Editing a nanobody against a Microbacterium phosphatase

The target, a Microbacterium phosphotyrosine protein phosphatase or one domain of it: MPPLHVLFVCSRNRLRSPTAEAVFRDWPGIEVASVGLKPDAEEVATPEDIAWADLILVMEPTHKRELSRRFVPQLRDTRVVVLGIPNDYGFMDADLVERLRRVVPRHLP

The starting nanobody: QVQLVESGGGLVQAGDSLRLSCAASGLTLSTYLTGWFRQAPGREREFVASILSSGRTFYGTDSVKGRFAISRDNAKNTMYLQMNSLKPEDTAVYYCAALNVSLSSPPYSYWGQGTQVTVSS

Modelled complex:
């Protein structure tokens, strides 16, 4: 079976979404990546990134709204889930890792 | 026995370069979420740079990204931080860290003892 492509999204792809990518990289049956929506993001989201994803996990409701506005053709039937993880964490923050481990797995195969 | 040992710090002038090393034993760096942090006197520890097992890199600020480069040599189990165009505000103790993010256990981290970098004007 080909892996399910999971894309994590936040604003700048420097803290929350890269941490999520790292935490779930070894989850069985998926392939993970992360991007940011702002033009100064580490990896700026492209239509190719959105089209690649089978499941998109965004940190805040504003991220879902922006994706839906900008990437209509690529998002056709793609499931977009809002994780509800605020921008209060640093990279490798243990509390962020614990929150991700609690809220993400129920959306994965 | 897990051990992370930083080296390569020192006293340099503004504009100089330094290369920091983090040699690991008792763990395989490429299987952890690894990176560099720094702490200046009277300030909170801040994230500098990280490298994932895939080789993808992340930097804490745009100022660091344009001047610092993180890398890893898996054969030597060693992570590096190349620091160019150093500024006095880069003065800090630099720590390497490895965080276990395996879902089979609660997360935990290992930290080195730190290496001092001092940049004079």
């Amino acid at each position: 079976m080909p892996p399910l492509h999971v894309l994590f999204v936040c604003s700048r792809n420097r803290l929350r979404s890269p941490t999520a990518e790292a935490v779930f990289r070894d989850w069985p049956g998926i392939e993970v990546a992360s991007v940011g929506l702002k033009p100064d993001a580490e990896e700026v989201a492209t239509p190719e990134d959105i089209a690649w994803a089978d499941l998109i996990l965004v940190m805040e409701p504003t991220h879902k709204r922006e994706l839906s506005r900008r990437f209509v053709p690529q998002l056709r039937d793609t499931r977009v889930v809002v994780l509800g993880i605020p921008n209060d964490y640093g990279f490798m923050d243990a509390d962020l890792v614990e929150r991700l481990r609690r809220v993400v797995p129920r959306h994965l195969p | 026995q897990v051990q992370l040992v930083e080296s390569g710090g020192g006293l340099v002038q503004a504009g100089d370069s330094l290369r920091l090393s983090c040699a690991a034993s008792g763990l395989t760096l490429s299987t952890y979420l690894t990176g560099w942090f720094r702490q200046a006197p009277g300030r909170e520890r801040e994230f500098v740079a990280s490298i994932l097992s895939s080789g993808r890199t992340f930097y804490g600020t745009d100022s660091v990204k344009g001047r610092f480069a993180i890398s890893r040599d898996n054969a030597k189990n060693t992570m590096y931080l190349q620091m160019n165009s150093l500024k006095p505000e880069d003065t800090a103790v630099y720590y390497c860290a490895a965080l276990n993010v395996s879902l089979s256990s609660p997360p935990y981290s290992y930290w080195g003892q730190g290496t001092q970098v001092t940049v004079s004007s």

The target site spans helical residues within Pro18–Val23 and Ala94–Arg101, strand residue Ser34, and loops around Arg14, Arg25, Glu42 and Met92. Every structure and effect here is predicted, and none is measured. Numbering runs sequentially along each chain, not by an antibody scheme. Edited residues belong to the binder, and their contact partners to the target. Each variant is compared with the template, the best design so far. Initially this is the starting nanobody, which the prediction cannot place reliably.

1. Problem: How do S50W and T57R in CDR2, with P107W in CDR3, look for binding? None of the old residues has dependable contacts. Solution: Poor; predicted binding deteriorates. The variant also lacks a reliable placement, so the three enlargements cannot be judged separately.

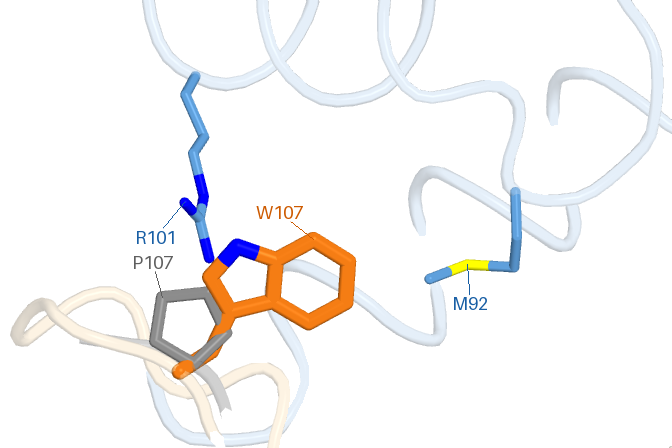
P107W near target Met92 and Arg101, with the old binder overlaid on the new pose (old side chain gray, new orange, target blue). These views use one predicted model apiece and draw its polar contacts as dashes; the description keeps to bonds found in a majority of the models.

2. Problem: L99K and S105E add charges at two CDR3 positions with no established partners. Is this variant predicted to bind more weakly than the template, or more strongly? Solution: More weakly, the prediction says. The pose remains uncertain, leaving no contacts to explain why.

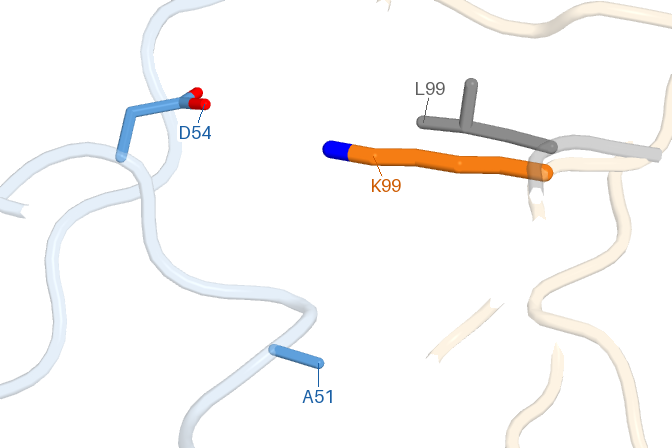
L99K near target Ala51 and Asp54, with the old binder overlaid on the new pose.

3. Problem: What would you expect L99W alone, a large aromatic replacing that leucine, to do to binding? Solution: It is predicted to weaken it. Extra hydrophobic bulk here does not settle the binder on the target.

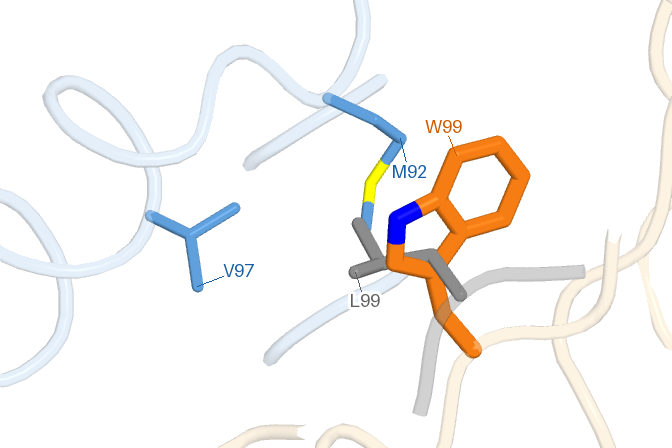
L99W with target Met92 and Val97.

4. Problem: How does L103E look, exchanging another CDR3 leucine without known partners for an acid? Solution: Unfavorable; computed binding declines. With no trustworthy pose, the cause is unknown, and the starting design remains the template.

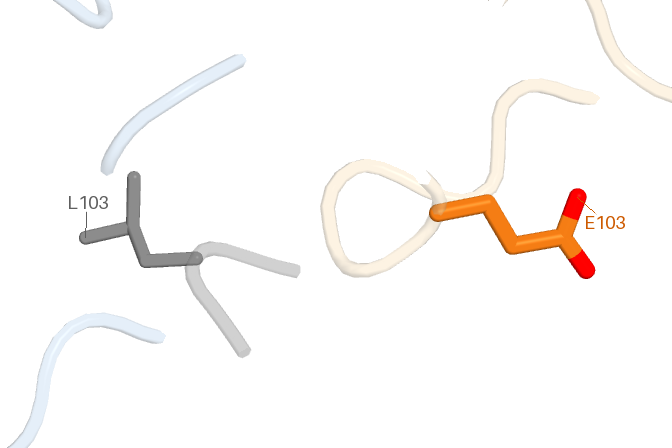
L103E with the old binder overlaid on the new pose and no target residue close enough to draw.

5. Problem: R56N replaces a CDR2 arginine, its contacts undetermined, with a short neutral amide. Is predicted binding weaker or stronger? Solution: Stronger, as modelled. A credible pose appears, with Asn56 grazing Glu21, though so light a contact hardly explains the gain. R56N is carried forward.

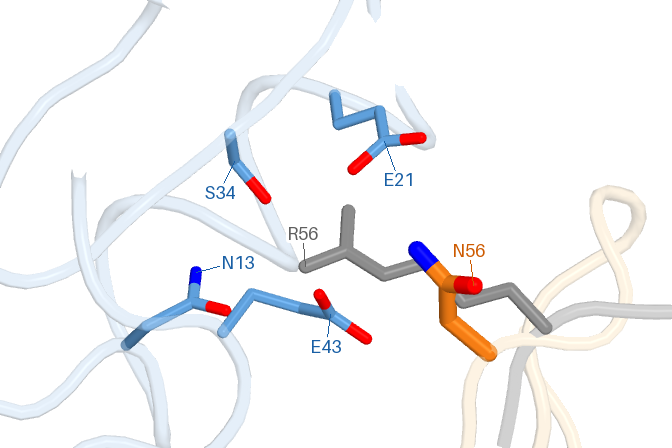
R56N with target Asn13, Glu21, Ser34 and Glu43.

6. Problem: What might L52S, S53Q and L99R do together? Leu52 brushes Glu21 and Ala22, Ser53 hydrogen-bonds and packs with Arg25, and Leu99 rests on Met92, Ala94 and Val97. Solution: They are expected to weaken binding greatly. The pose becomes unreliable. Pushing arginine's charge into a hydrophobic patch could be costly, but either CDR2 edit may also contribute.

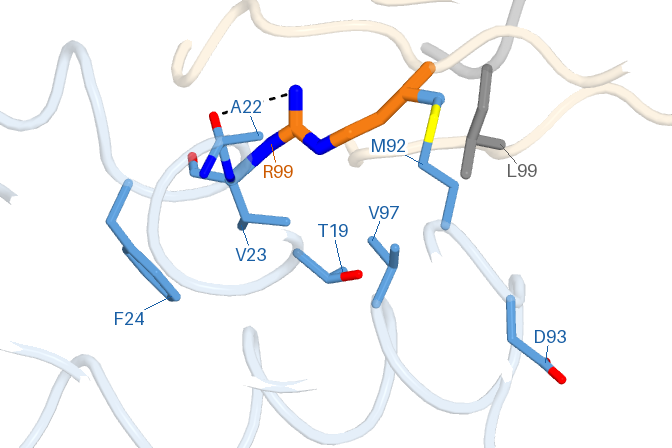
L99R amid target residues including Val23, Met92 and Val97.

7. Problem: How does P106L look, given that Pro106 in CDR3 only skims Arg101? Solution: Very poor; predicted binding falls sharply and the placement becomes doubtful. So small a contact cannot explain this, but proline restricts the backbone and may hold the loop in shape.

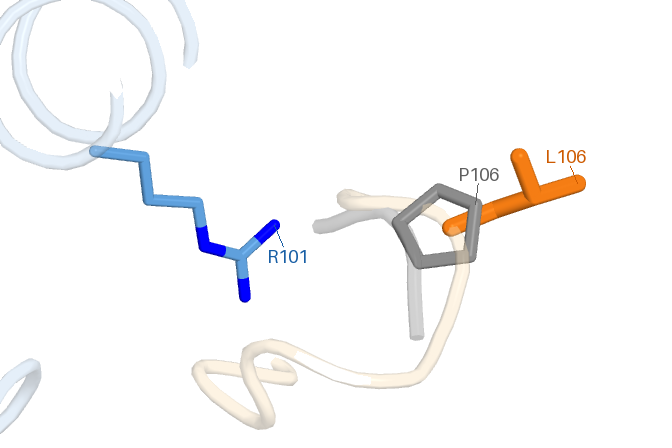
P106L with target Arg101.

8. Problem: Neighboring Pro107 sits against Ala94, Val97, Glu98 and Arg101. Would the P107Y variant be expected to bind more weakly or more strongly? Solution: Much more weakly, as computed. No dependable pose survives. Proline's compact ring probably fits this helix face where tyrosine is too bulky, a reading compatible with the earlier variant containing tryptophan here.

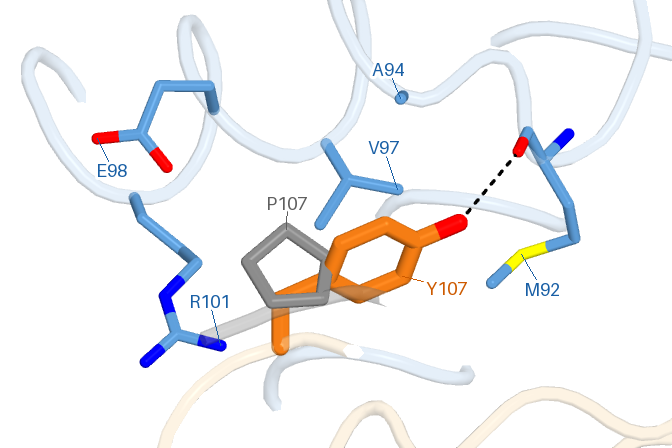
P107Y with target Met92, Ala94, Val97, Glu98 and Arg101.

9. Problem: What would you expect from L52M with A98V? Leu52 lightly touches Glu21 and Ala22, while Ala98 in CDR3 just reaches Met92. Solution: A large predicted loss, and an uncertain pose. Both edits stay hydrophobic, so shape may matter here, though neither is tested alone.

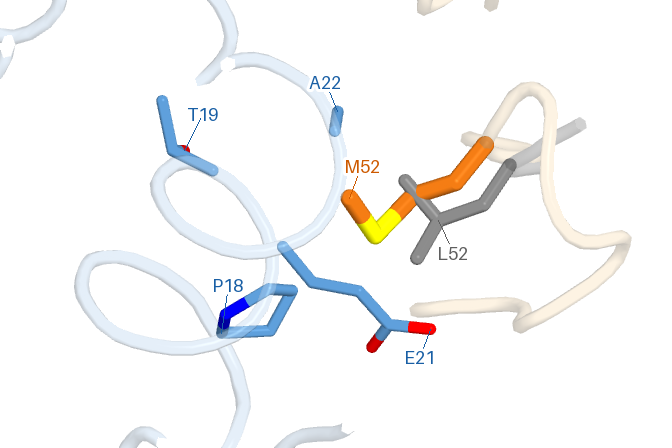
L52M laid onto the earlier pose, with target Pro18, Thr19, Glu21 and Ala22.

10. Problem: How do Y59H and V101I look? Tyr59 in CDR2 grazes Glu42, and Val101 in CDR3 packs against Ala22 and Val23. Solution: Promising; predicted binding improves. His59 hydrogen-bonds to Glu42, and its backbone bonds to Arg14 and Glu42. Ile101, one carbon larger than valine, additionally reaches Val97. Either gain could outweigh a new, possibly repulsive approach of binder Asp62 to target Asp40. Both edits join the template.

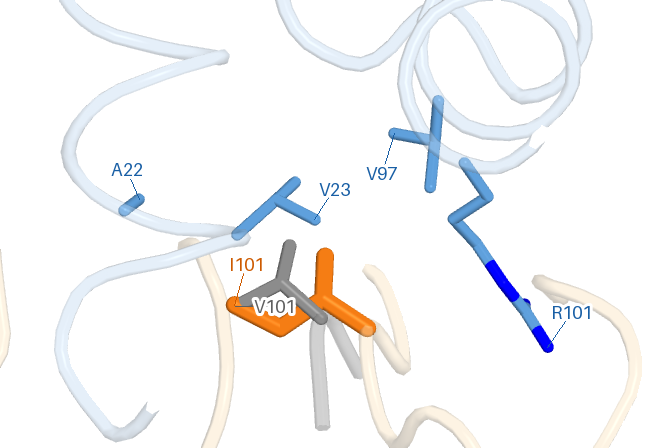
V101I with target Ala22, Val23, Val97 and Arg101.

11. Problem: Asn56 now hydrogen-bonds to Glu21. Is the N56R variant, restoring the original residue, predicted to bind more weakly or more strongly? Solution: More strongly, by prediction. Arg56 forms a salt bridge with Glu21, hydrogen-bonds to Asn13 and Ser34, including the latter's backbone, and lies against Glu43. Its length and positive charge seem to suit this acidic patch. Since removing it helped earlier, its value apparently depends on the rest of the binder. Arg56 is kept.

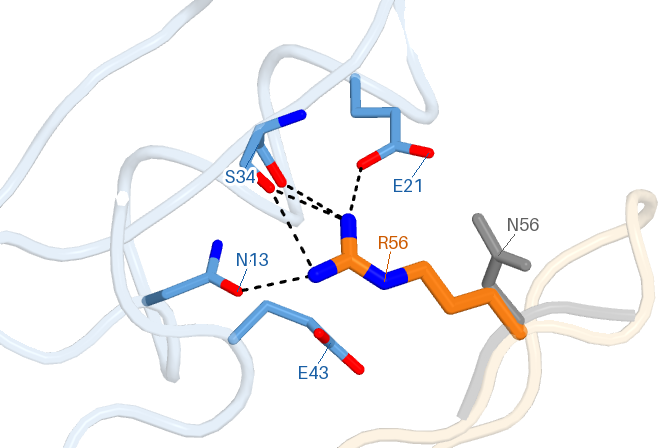
N56R with target Asn13, Glu21, Ser34 and Glu43.

12. Problem: What might T57P, L99Q and L103P do to predicted binding? Thr57 skims Glu42, Leu99 packs on Met92 and Ala94, and Leu103 leans on Trp27. Solution: They are expected to strengthen it greatly. Gln99 still packs against Met92 and adds a hydrogen bond to its backbone. Pro57 and Pro103 merely brush Glu42 and Arg101, respectively, but may stiffen their loops. Binder Leu33 loses its packing on Met92, and binder Lys65 its salt bridge to Glu42. All three edits are kept, with the credit unresolved.

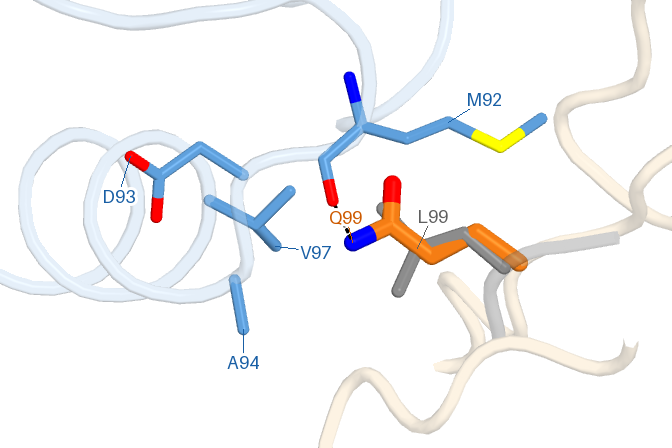
L99Q with target Met92, Asp93, Ala94 and Val97.

13. Problem: How do G35S and I101E look? Gly35, by CDR1, just touches Met92. Ile101 packs on Ala22 and Val23, and its backbone hydrogen-bonds to target Arg101. Solution: Very poor; computed binding drops steeply, with no reliable pose. Burying an acid against nonpolar residues is a plausible cause, although serine might also crowd Met92.

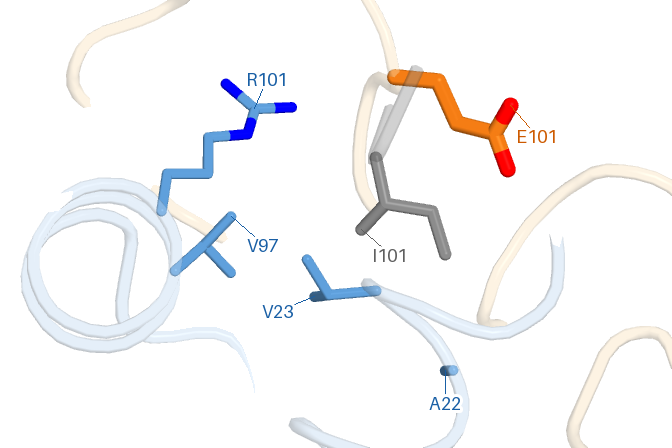
I101E laid onto the earlier pose, with target Ala22, Val23, Val97 and Arg101.

14. Problem: Would a variant with S53W, P57T and Q99L be expected to bind more weakly or more strongly? Ser53 hydrogen-bonds to Arg25, Pro57 grazes Glu42, and Gln99 bonds to the Met92 backbone. Solution: Far more weakly, as modelled. Trp53 and Leu99 still pack on Arg25 and Met92, but both hydrogen bonds vanish; Thr57 still grazes Glu42. Binder Phe58 trades Arg14 and Phe91 for Asn13, and binder Leu52 loses its packing on Glu21. Gains elsewhere, including binder Leu33 returning to Met92, apparently cannot offset the lost bonds and shifted fit.

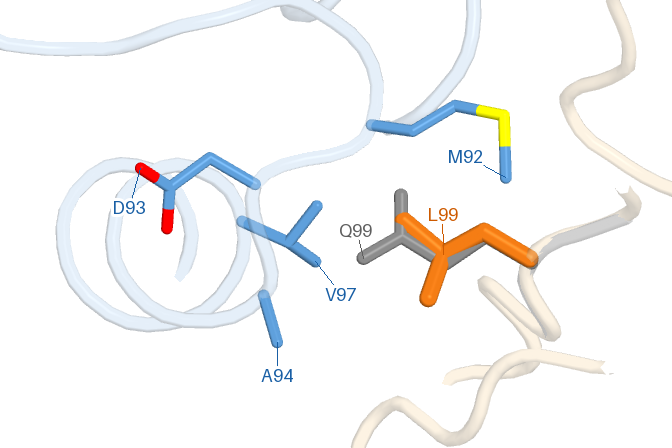
Q99L with target Met92, Asp93, Ala94 and Val97.

15. Problem: Arg56 engages Asn13, Glu21, Ser34 and Glu43. What would you expect R56Q to do? Solution: It is predicted to weaken binding severely. Gln56 packs and hydrogen-bonds with Glu43 alone, and binder Lys65 comes near the similarly charged target Arg14. As with asparagine in variant 11's comparison, a neutral amide seems unable to replace arginine's salt bridge and reach in this established interface.

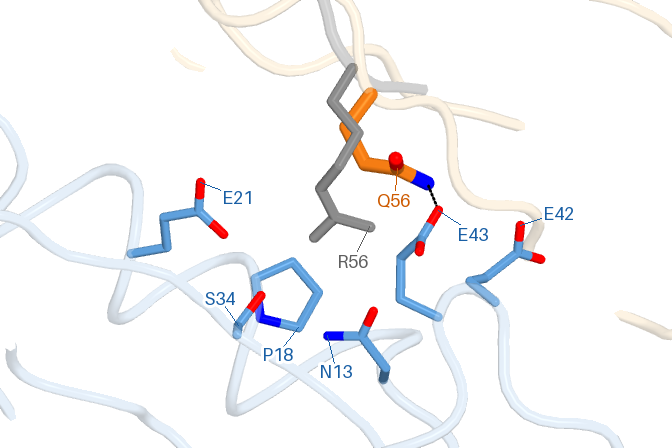
R56Q with target residues including Asn13, Glu21, Ser34 and Glu43.

16. Problem: How do L52E and P103L look? Leu52 packs against Glu21, and Pro103 lightly touches Arg101. Solution: Very poor; predicted binding deteriorates greatly and the pose becomes uncertain. Repulsion between binder Glu52 and target Glu21 is the likelier culprit, since earlier templates held a pose with Leu103, but the edits are not separated.

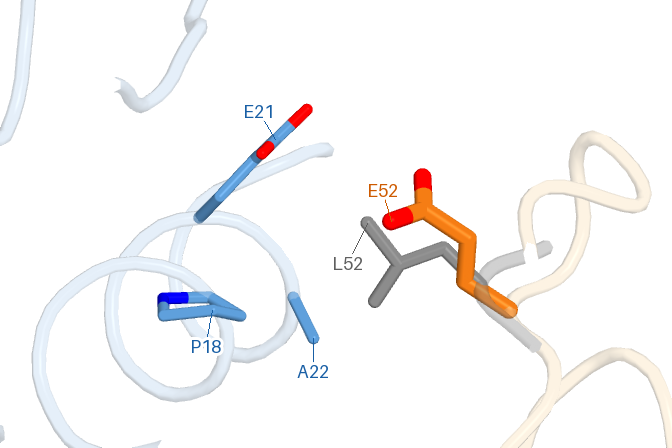
L52E with target Pro18, Glu21 and Ala22.

The best design is variant 12, carrying T57P, Y59H, L99Q, V101I and L103P. Its interface is confidently modelled, and its predicted binding is far better than the start's.

Its sequence: QVQLVESGGGLVQAGDSLRLSCAASGLTLSTYLTGWFRQAPGREREFVASILSSGRPFHGTDSVKGRFAISRDNAKNTMYLQMNSLKPEDTAVYYCAAQNISPSSPPYSYWGQGTQVTVSS

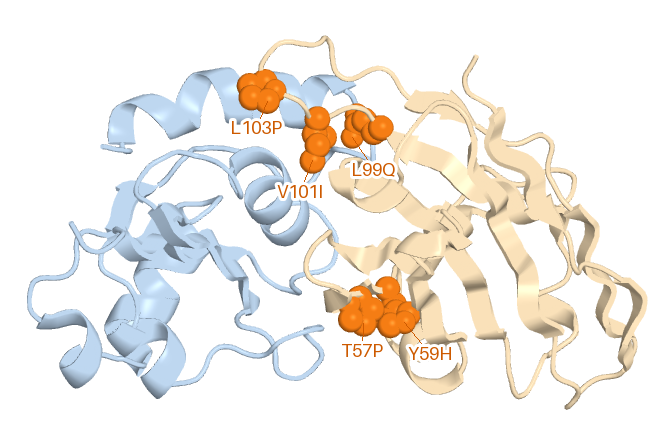
The final complex, target pale blue and binder pale orange, with side chains that differ from the start as orange spheres.

The predictions favor a hydrophobic core with well-placed polar partners. Binder Leu33, Phe37, Phe47, Ser50 and Phe58 surround target Phe91, while binder Phe37, Ala97 and Gln99 cover target Met92, with the glutamine also bonding to its backbone. Along the target's helices, the preferred binder residues are nonpolar and modest in size: Leu52 against Glu21, Ile101 against Ala22 and Val23, and Pro107 against Ala94, Val97 and Glu98. CDR3 backbone groups bond to target Arg101, with binder Pro106 probably shaping that loop.

Among polar contacts, the predictions favor a long, positive Arg56 for target Glu21, Asn13 and Ser34, and a small hydroxyl-bearing Ser53 for target Arg25. Binder His59 hydrogen-bonds to target Glu42, and binder Asp62 forms a salt bridge with target Arg14.

They disfavor replacing binder Pro106 or Pro107 with larger residues, or neutralizing Arg56 once the interface has formed. Charges at binder positions 52, 99 and 101 also look best avoided, though that evidence comes only from combined edits.